Designing a minibinder against a Blattabacterium DUF192 protein

This site on the DUF192 domain-containing protein from Blattabacterium posed a mixed chemical problem: a 72-residue helical minibinder had to cover aromatic side chains while satisfying the charged and polar groups beside them. All structures and binding outcomes here were computed, and none was measured.

Target sequence: MKKIKILFLFFLFFLFSASEKSENEESLFFDVGDQLEIEFLKHGELYMKNKNFLIKKIDVELANTPIKIKNGLMYRSSLKENRGMLFLLTNKEDIYQINMKNMRIPLDIIYIDYFNTVFFINKYVYPMNRIEKINISNIKYILEINAGMSDKWGIKQGKTKIFFNK

Starting binder: DFEALKKAYKALPASQLQKGKEILLQALEQFNDQLFAAFLDGEVFSDEELDEIEAEFKAFIFEVLEYIDANQ

Predicted starting complex, target first:
Amino acid sequence: MKKIKILFLFFLFFLFSASEKSENEESLFFDVGDQLEIEFLKHGELYMKNKNFLIKKIDVELANTPIKIKNGLMYRSSLKENRGMLFLLTNKEDIYQINMKNMRIPLDIIYIDYFNTVFFINKYVYPMNRIEKINISNIKYILEINAGMSDKWGIKQGKTKIFFNK
Amino acid sequence: DFEALKKAYKALPASQLQKGKEILLQALEQFNDQLFAAFLDGEVFSDEELDEIEAEFKAFIFEVLEYIDANQ
Repeated sequence: MKKIKILFLFFLFFLFSASEKSENEESLFFDVGDQLEIEFLKHGELYMKNKNFLIKKIDVELANTPIKIKNGLMYRSSLKENRGMLFLLTNKEDIYQINMKNMRIPLDIIYIDYFNTVFFINKYVYPMNRIEKINISNIKYILEINAGMSDKWGIKQGKTKIFFNK
Repeated sequence: DFEALKKAYKALPASQLQKGKEILLQALEQFNDQLFAAFLDGEVFSDEELDEIEAEFKAFIFEVLEYIDANQ
């Protein structure tokens, strides 16, 4: 496969897309102040693959507003194994609002670059732990799942691809 | 030619860097969508071909993104 043909196709899509931008954001927010239990809201699915092999498909709730990014999975008493929260970082400053304050469950926190590749995995992050800072210039998504699931499903730093299907 | 594209992005006035970033990321998203669609259709890609293409592309994209973030 010639690199020039791929670049040419990419360039054509670039020009075509730049003339017609469509943003499809969900900004639905529940008031969590009075709730005893916060329900999981499925907004889409993630497909995870290593090379040509599908390793996992999970349901995700989106954190795509400043309030949702700040709250995350805060106060939730459980998260089913095949579920996660996907943080859509439209502003790089929003990453600093992601924390384990008021969390009740331990998490694996997965950083995904603009090539949909798992860039970094922070495993077994317990409630009240500080989250390690990393360079975020190239980070597109953050995925939070139950602690241990990255190992169980075979997610590999630098190799696993993550695709969001809305 | 990635060197020419890098030079063009670094010549952009500061007021246009965010728009340039959005255009670049939009194009990358379409590339990722094509890969995903092909995977769902059962296409098998050579790991060597994908790694080679992504390595060049990633070096270009990450350098430009880091430049834009540093100059906003």

Each design was made from the best one so far, the incumbent, and compared with it.

1. L28→Y/N32→G replaced a binder leucine lying against target Y114 and F115, and an asparagine that hydrogen-bonded to the Y114 backbone and touched F115 and N116. The pair made predicted binding far inferior to the starting design's. No reliable pose emerged. Crowding by tyrosine, a lost hydrogen bond or a helix loosened by glycine could each have contributed.

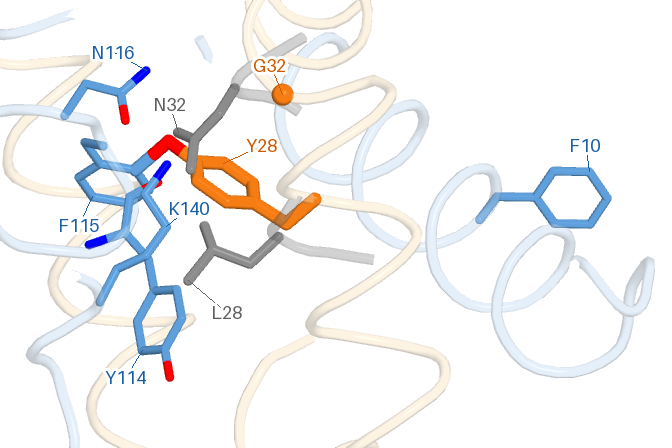
L28→Y/N32→G near target Y114, F115 and N116, with old side chains gray, new ones orange and target residues blue. Throughout, dashed lines are the polar contacts of just the one model drawn; the text counts only contacts that most of the models share.

2. F39→R replaced a helix 2 ring resting on target K49 and L54. It produced tighter predicted binding and was kept. Arginine only grazed target N52, but the pose shifted, bringing binder F31, Q34 and F45 against target F115, F14 and K3, respectively, while some other contacts lapsed. The benefit may have come from this repositioning.

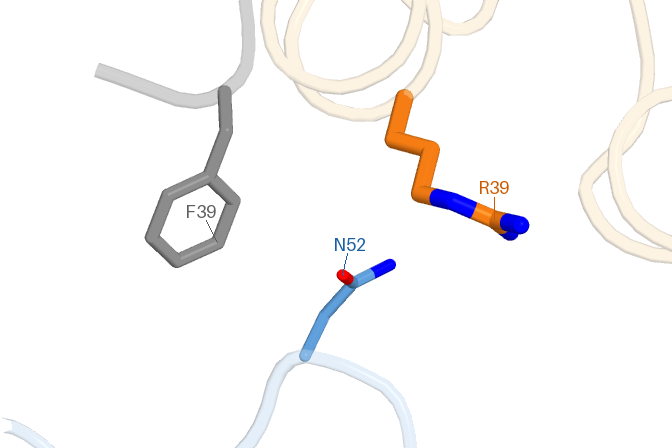
F39→R near target N52, with the old binder overlaid on the new pose.

3. E54→D shortened a helix 3 side chain that touched target F115 and formed a salt bridge with K161. The model made this a much looser binder. The bridge survived, but the pose moved and binder K58 approached target K161. Shorter reach may have forced a placement that brought those positive charges together.

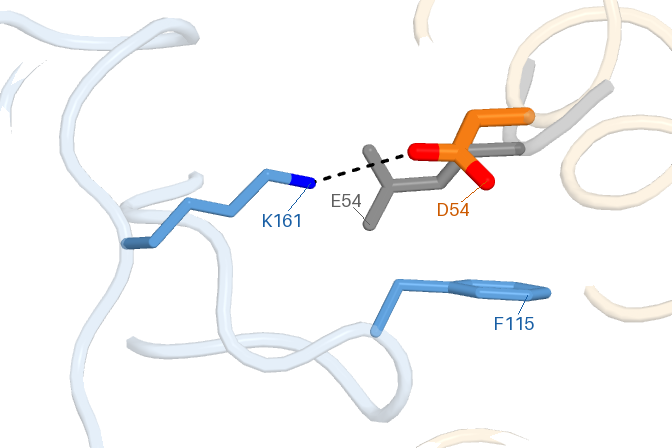
E54→D near target F115 and K161, with the old binder overlaid on the new pose.

4. L5→I altered a helix 1 residue touching target L15. It left predicted binding about unchanged and was not kept. Isoleucine reached target L12 as well as L15, suggesting that either aliphatic shape suited this greasy surface.

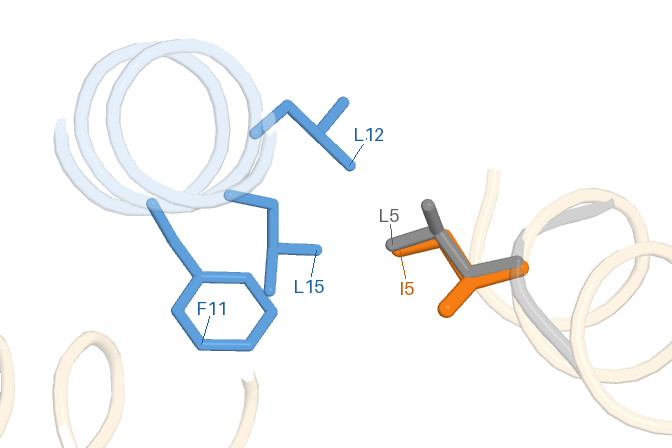
L5→I beside target F11, L12 and L15.

5. A27→I enlarged a helix 2 residue facing target F11 and L15. Modelled binding was on par with the incumbent's, so alanine stayed. Isoleucine retained only L15, and binder Q30 and Q34 left target F14. The extra bulk apparently offered no net benefit.

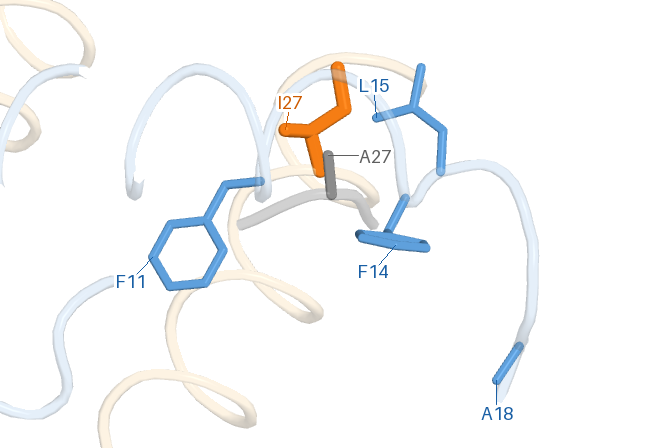
A27→I beside target F11, F14 and L15.

6. Q30→W put a large ring where a helix 2 glutamine met target F14. It produced looser computed binding. Tryptophan lay against target F11 instead, and binder E49 lost its salt bridge to target K3. Accommodating the ring perhaps cost more than its packing returned.

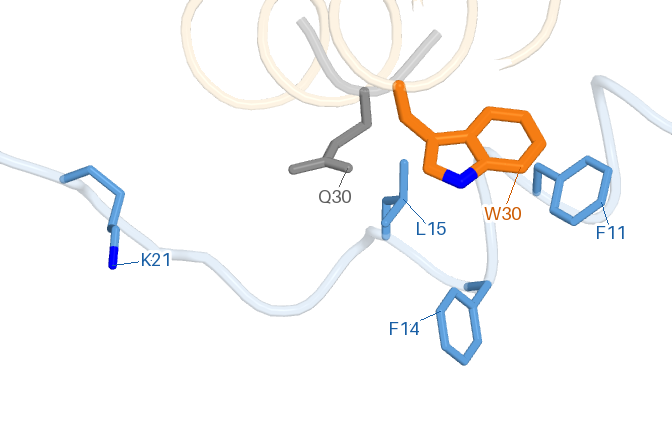
Q30→W near target F11 and F14.

7. F62→N replaced a helix 3 ring nestled against target D113, F115 and N138. The result was predicted to be a much looser binder, with no dependable pose. A small polar amide probably could not fill the space the ring had occupied.

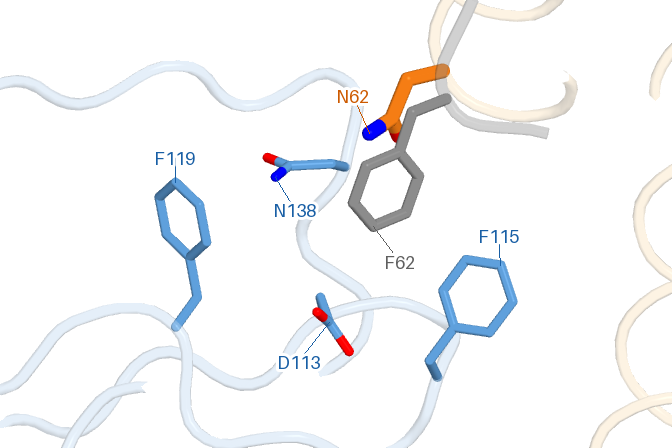
F62→N among target D113, F115, F119 and N138.

8. F36→R changed a helix 2 residue contacting target F163. It weakened predicted binding. Arginine still reached F163, so the contacts did not explain the decline, although a charged side chain may have been costlier to bury there.

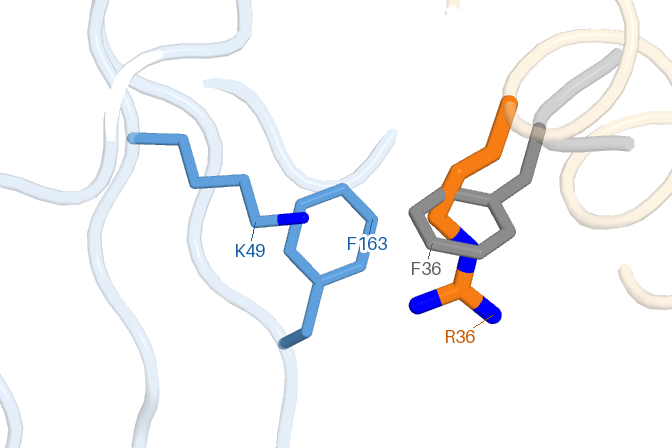
F36→R near target K49 and F163.

9. L28→I moved the branch point of the helix 2 side chain against target Y114 and F115. In predicted binding it was superior to the incumbent, and it was carried forward with R39. Isoleucine kept both partners, while a few contacts elsewhere disappeared, including binder E54 against target F115. A better fit to the rings was plausible, but the contacts alone did not show why it won.

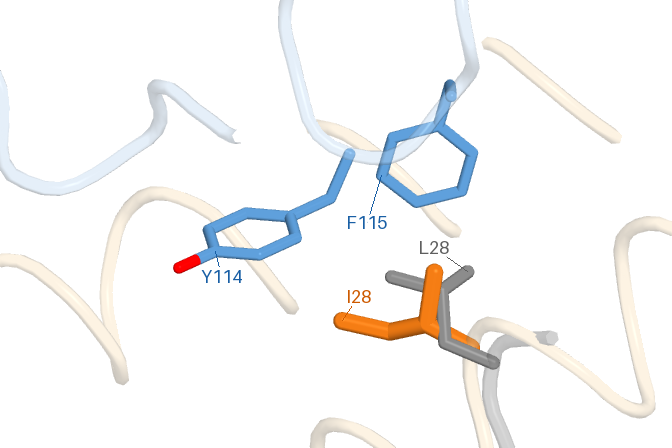
L28→I beside target Y114 and F115.

10. K58→R/L65→I changed two helix 3 residues: the lysine paired with target D113 and lay along F115, and the leucine touched target Y114. Together they produced looser modelled binding. Arginine kept F115 but lost the salt bridge, while isoleucine added target S137. The missing bridge was a reasonable suspect, though neither substitution was tested alone.

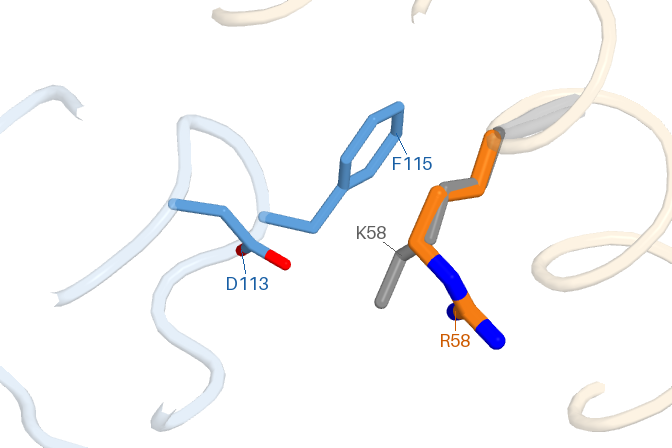
K58→R near target D113 and F115, with the old binder overlaid on the new pose.

11. D69→T replaced a helix 3 carboxylate hydrogen-bonded to target S137. This gave a far looser binder in the prediction. Threonine touched S137 without the bond, the pose shifted, and binder E66 switched its hydrogen bond from target N138 to N135. Aspartate probably helped hold this end of the helix in register.

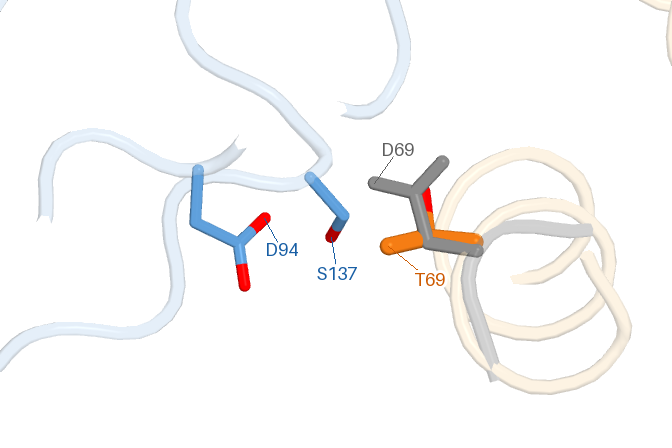
D69→T near target D94 and S137, with the old binder overlaid on the new pose.

12. R39→L/L65→F exchanged the binder arginine skimming target N52 and the leucine against target Y114. The pair weakened computed binding. Both positions kept their partners, but the binder moved and its E66 lost the bond to target N138. Either substitution could have caused the shift.

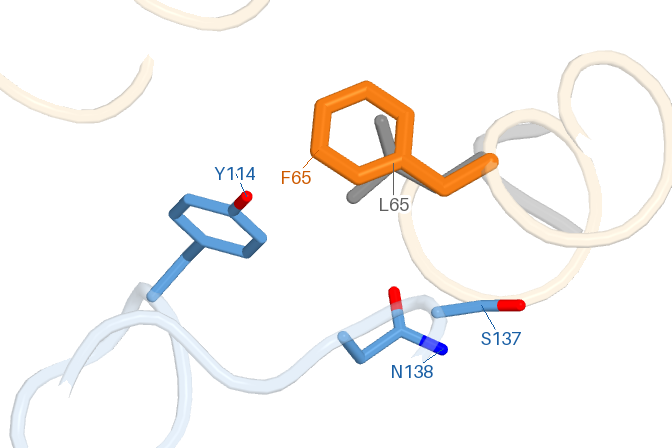
L65→F near target Y114, S137 and N138, with the old binder overlaid on the new pose.

13. F62→R replaced the binder ring then contacting target D113, F115, F119 and N138. Predicted binding was far inferior to the incumbent's. In a shifted pose, arginine retained only F119 and formed no salt bridge with D113. As with asparagine, a polar side chain seemed a poor stand-in for a broad nonpolar face.

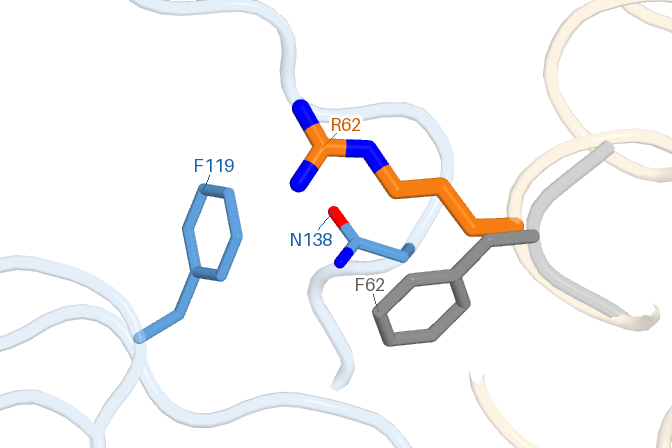
F62→R near target F119 and N138, with the old binder overlaid on the new pose.

14. N32→S shortened the helix 2 residue that bonded to the target Y114 backbone and touched F115. It produced much looser predicted binding. Serine merely brushed F115, and its hydroxyl apparently could not reach the backbone as the amide had.

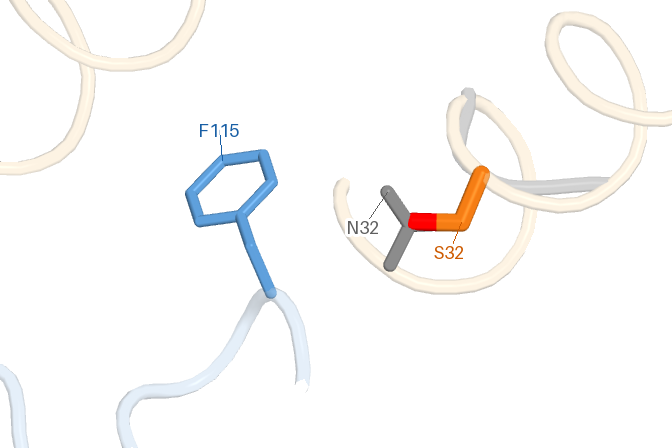
N32→S near target F115, with the old binder overlaid on the new pose.

15. D1→M/I61→A changed the binder's first residue, which had no consistent target contact, and a helix 3 residue against target F115. The model made this a tighter binder, and it became the incumbent. Methionine settled against target K5 and F8, while alanine still touched F115. New terminal packing, reduced crowding or both might have helped.

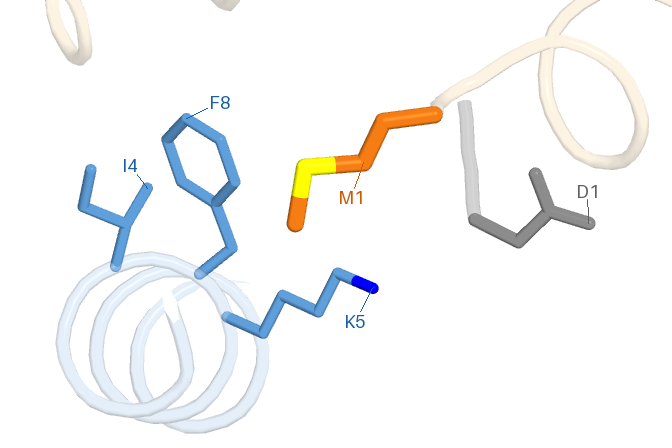
D1→M near target I4, K5 and F8, with the old binder overlaid on the new pose.

16. N32→Y replaced the binder amide bonded to the target Y114 backbone. It greatly weakened predicted binding. No trustworthy pose remained, probably because the bulky ring could neither fit there nor reproduce the hydrogen bond.

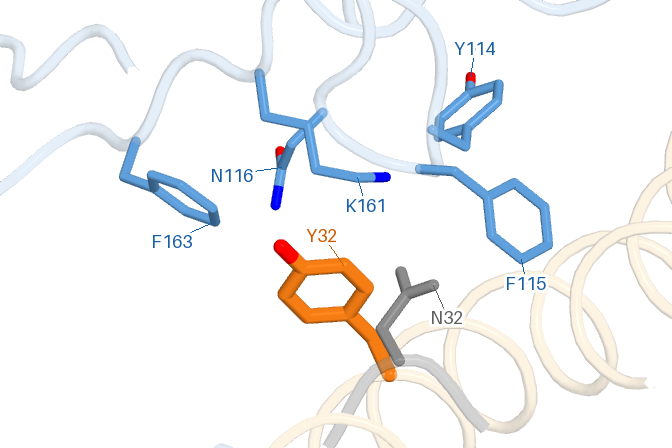
N32→Y near target Y114, F115 and N116.

The best overall was design 15, carrying D1→M/L28→I/F39→R/I61→A. Its predicted binding was far better than the starting binder's, and its interface was modelled with confidence.

Final binder: MFEALKKAYKALPASQLQKGKEILLQAIEQFNDQLFAARLDGEVFSDEELDEIEAEFKAFAFEVLEYIDANQ

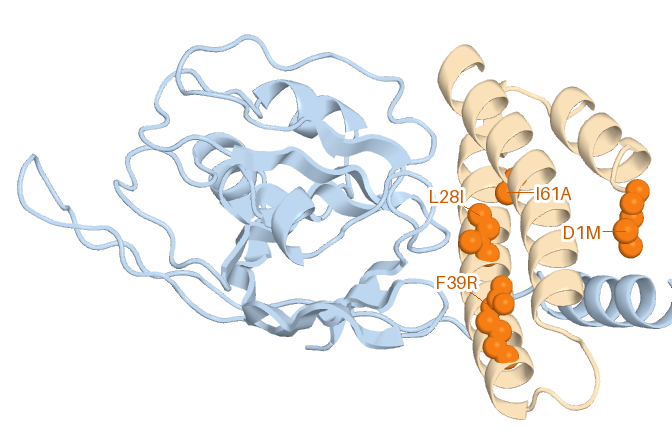
The final complex, with the target pale blue, the binder pale orange and side chains that differ from the start as orange spheres.

The predictions favored a binder that surrounded target Y114 and F115 with well-fitted nonpolar groups: phenylalanine at binder position 62, isoleucine at 28 and, on evidence from paired substitutions only, leucine at 65. Around that core they favored polar groups of the right reach, with binder N32 bonding to the target Y114 backbone, D69 to target S137, E54 pairing with target K161 and, less certainly, K58 with target D113.

Farther out on the binder, they preferred arginine to phenylalanine at 39 but the reverse at 36, and favored M1 and A61 as a pair. Isoleucine was tolerated at 5 and 27. The choices to avoid were tryptophan at 30 and, above all, a polar residue at 62, a shorter acid at 54, and replacements that gave up the hydrogen bonds at 32 or 69.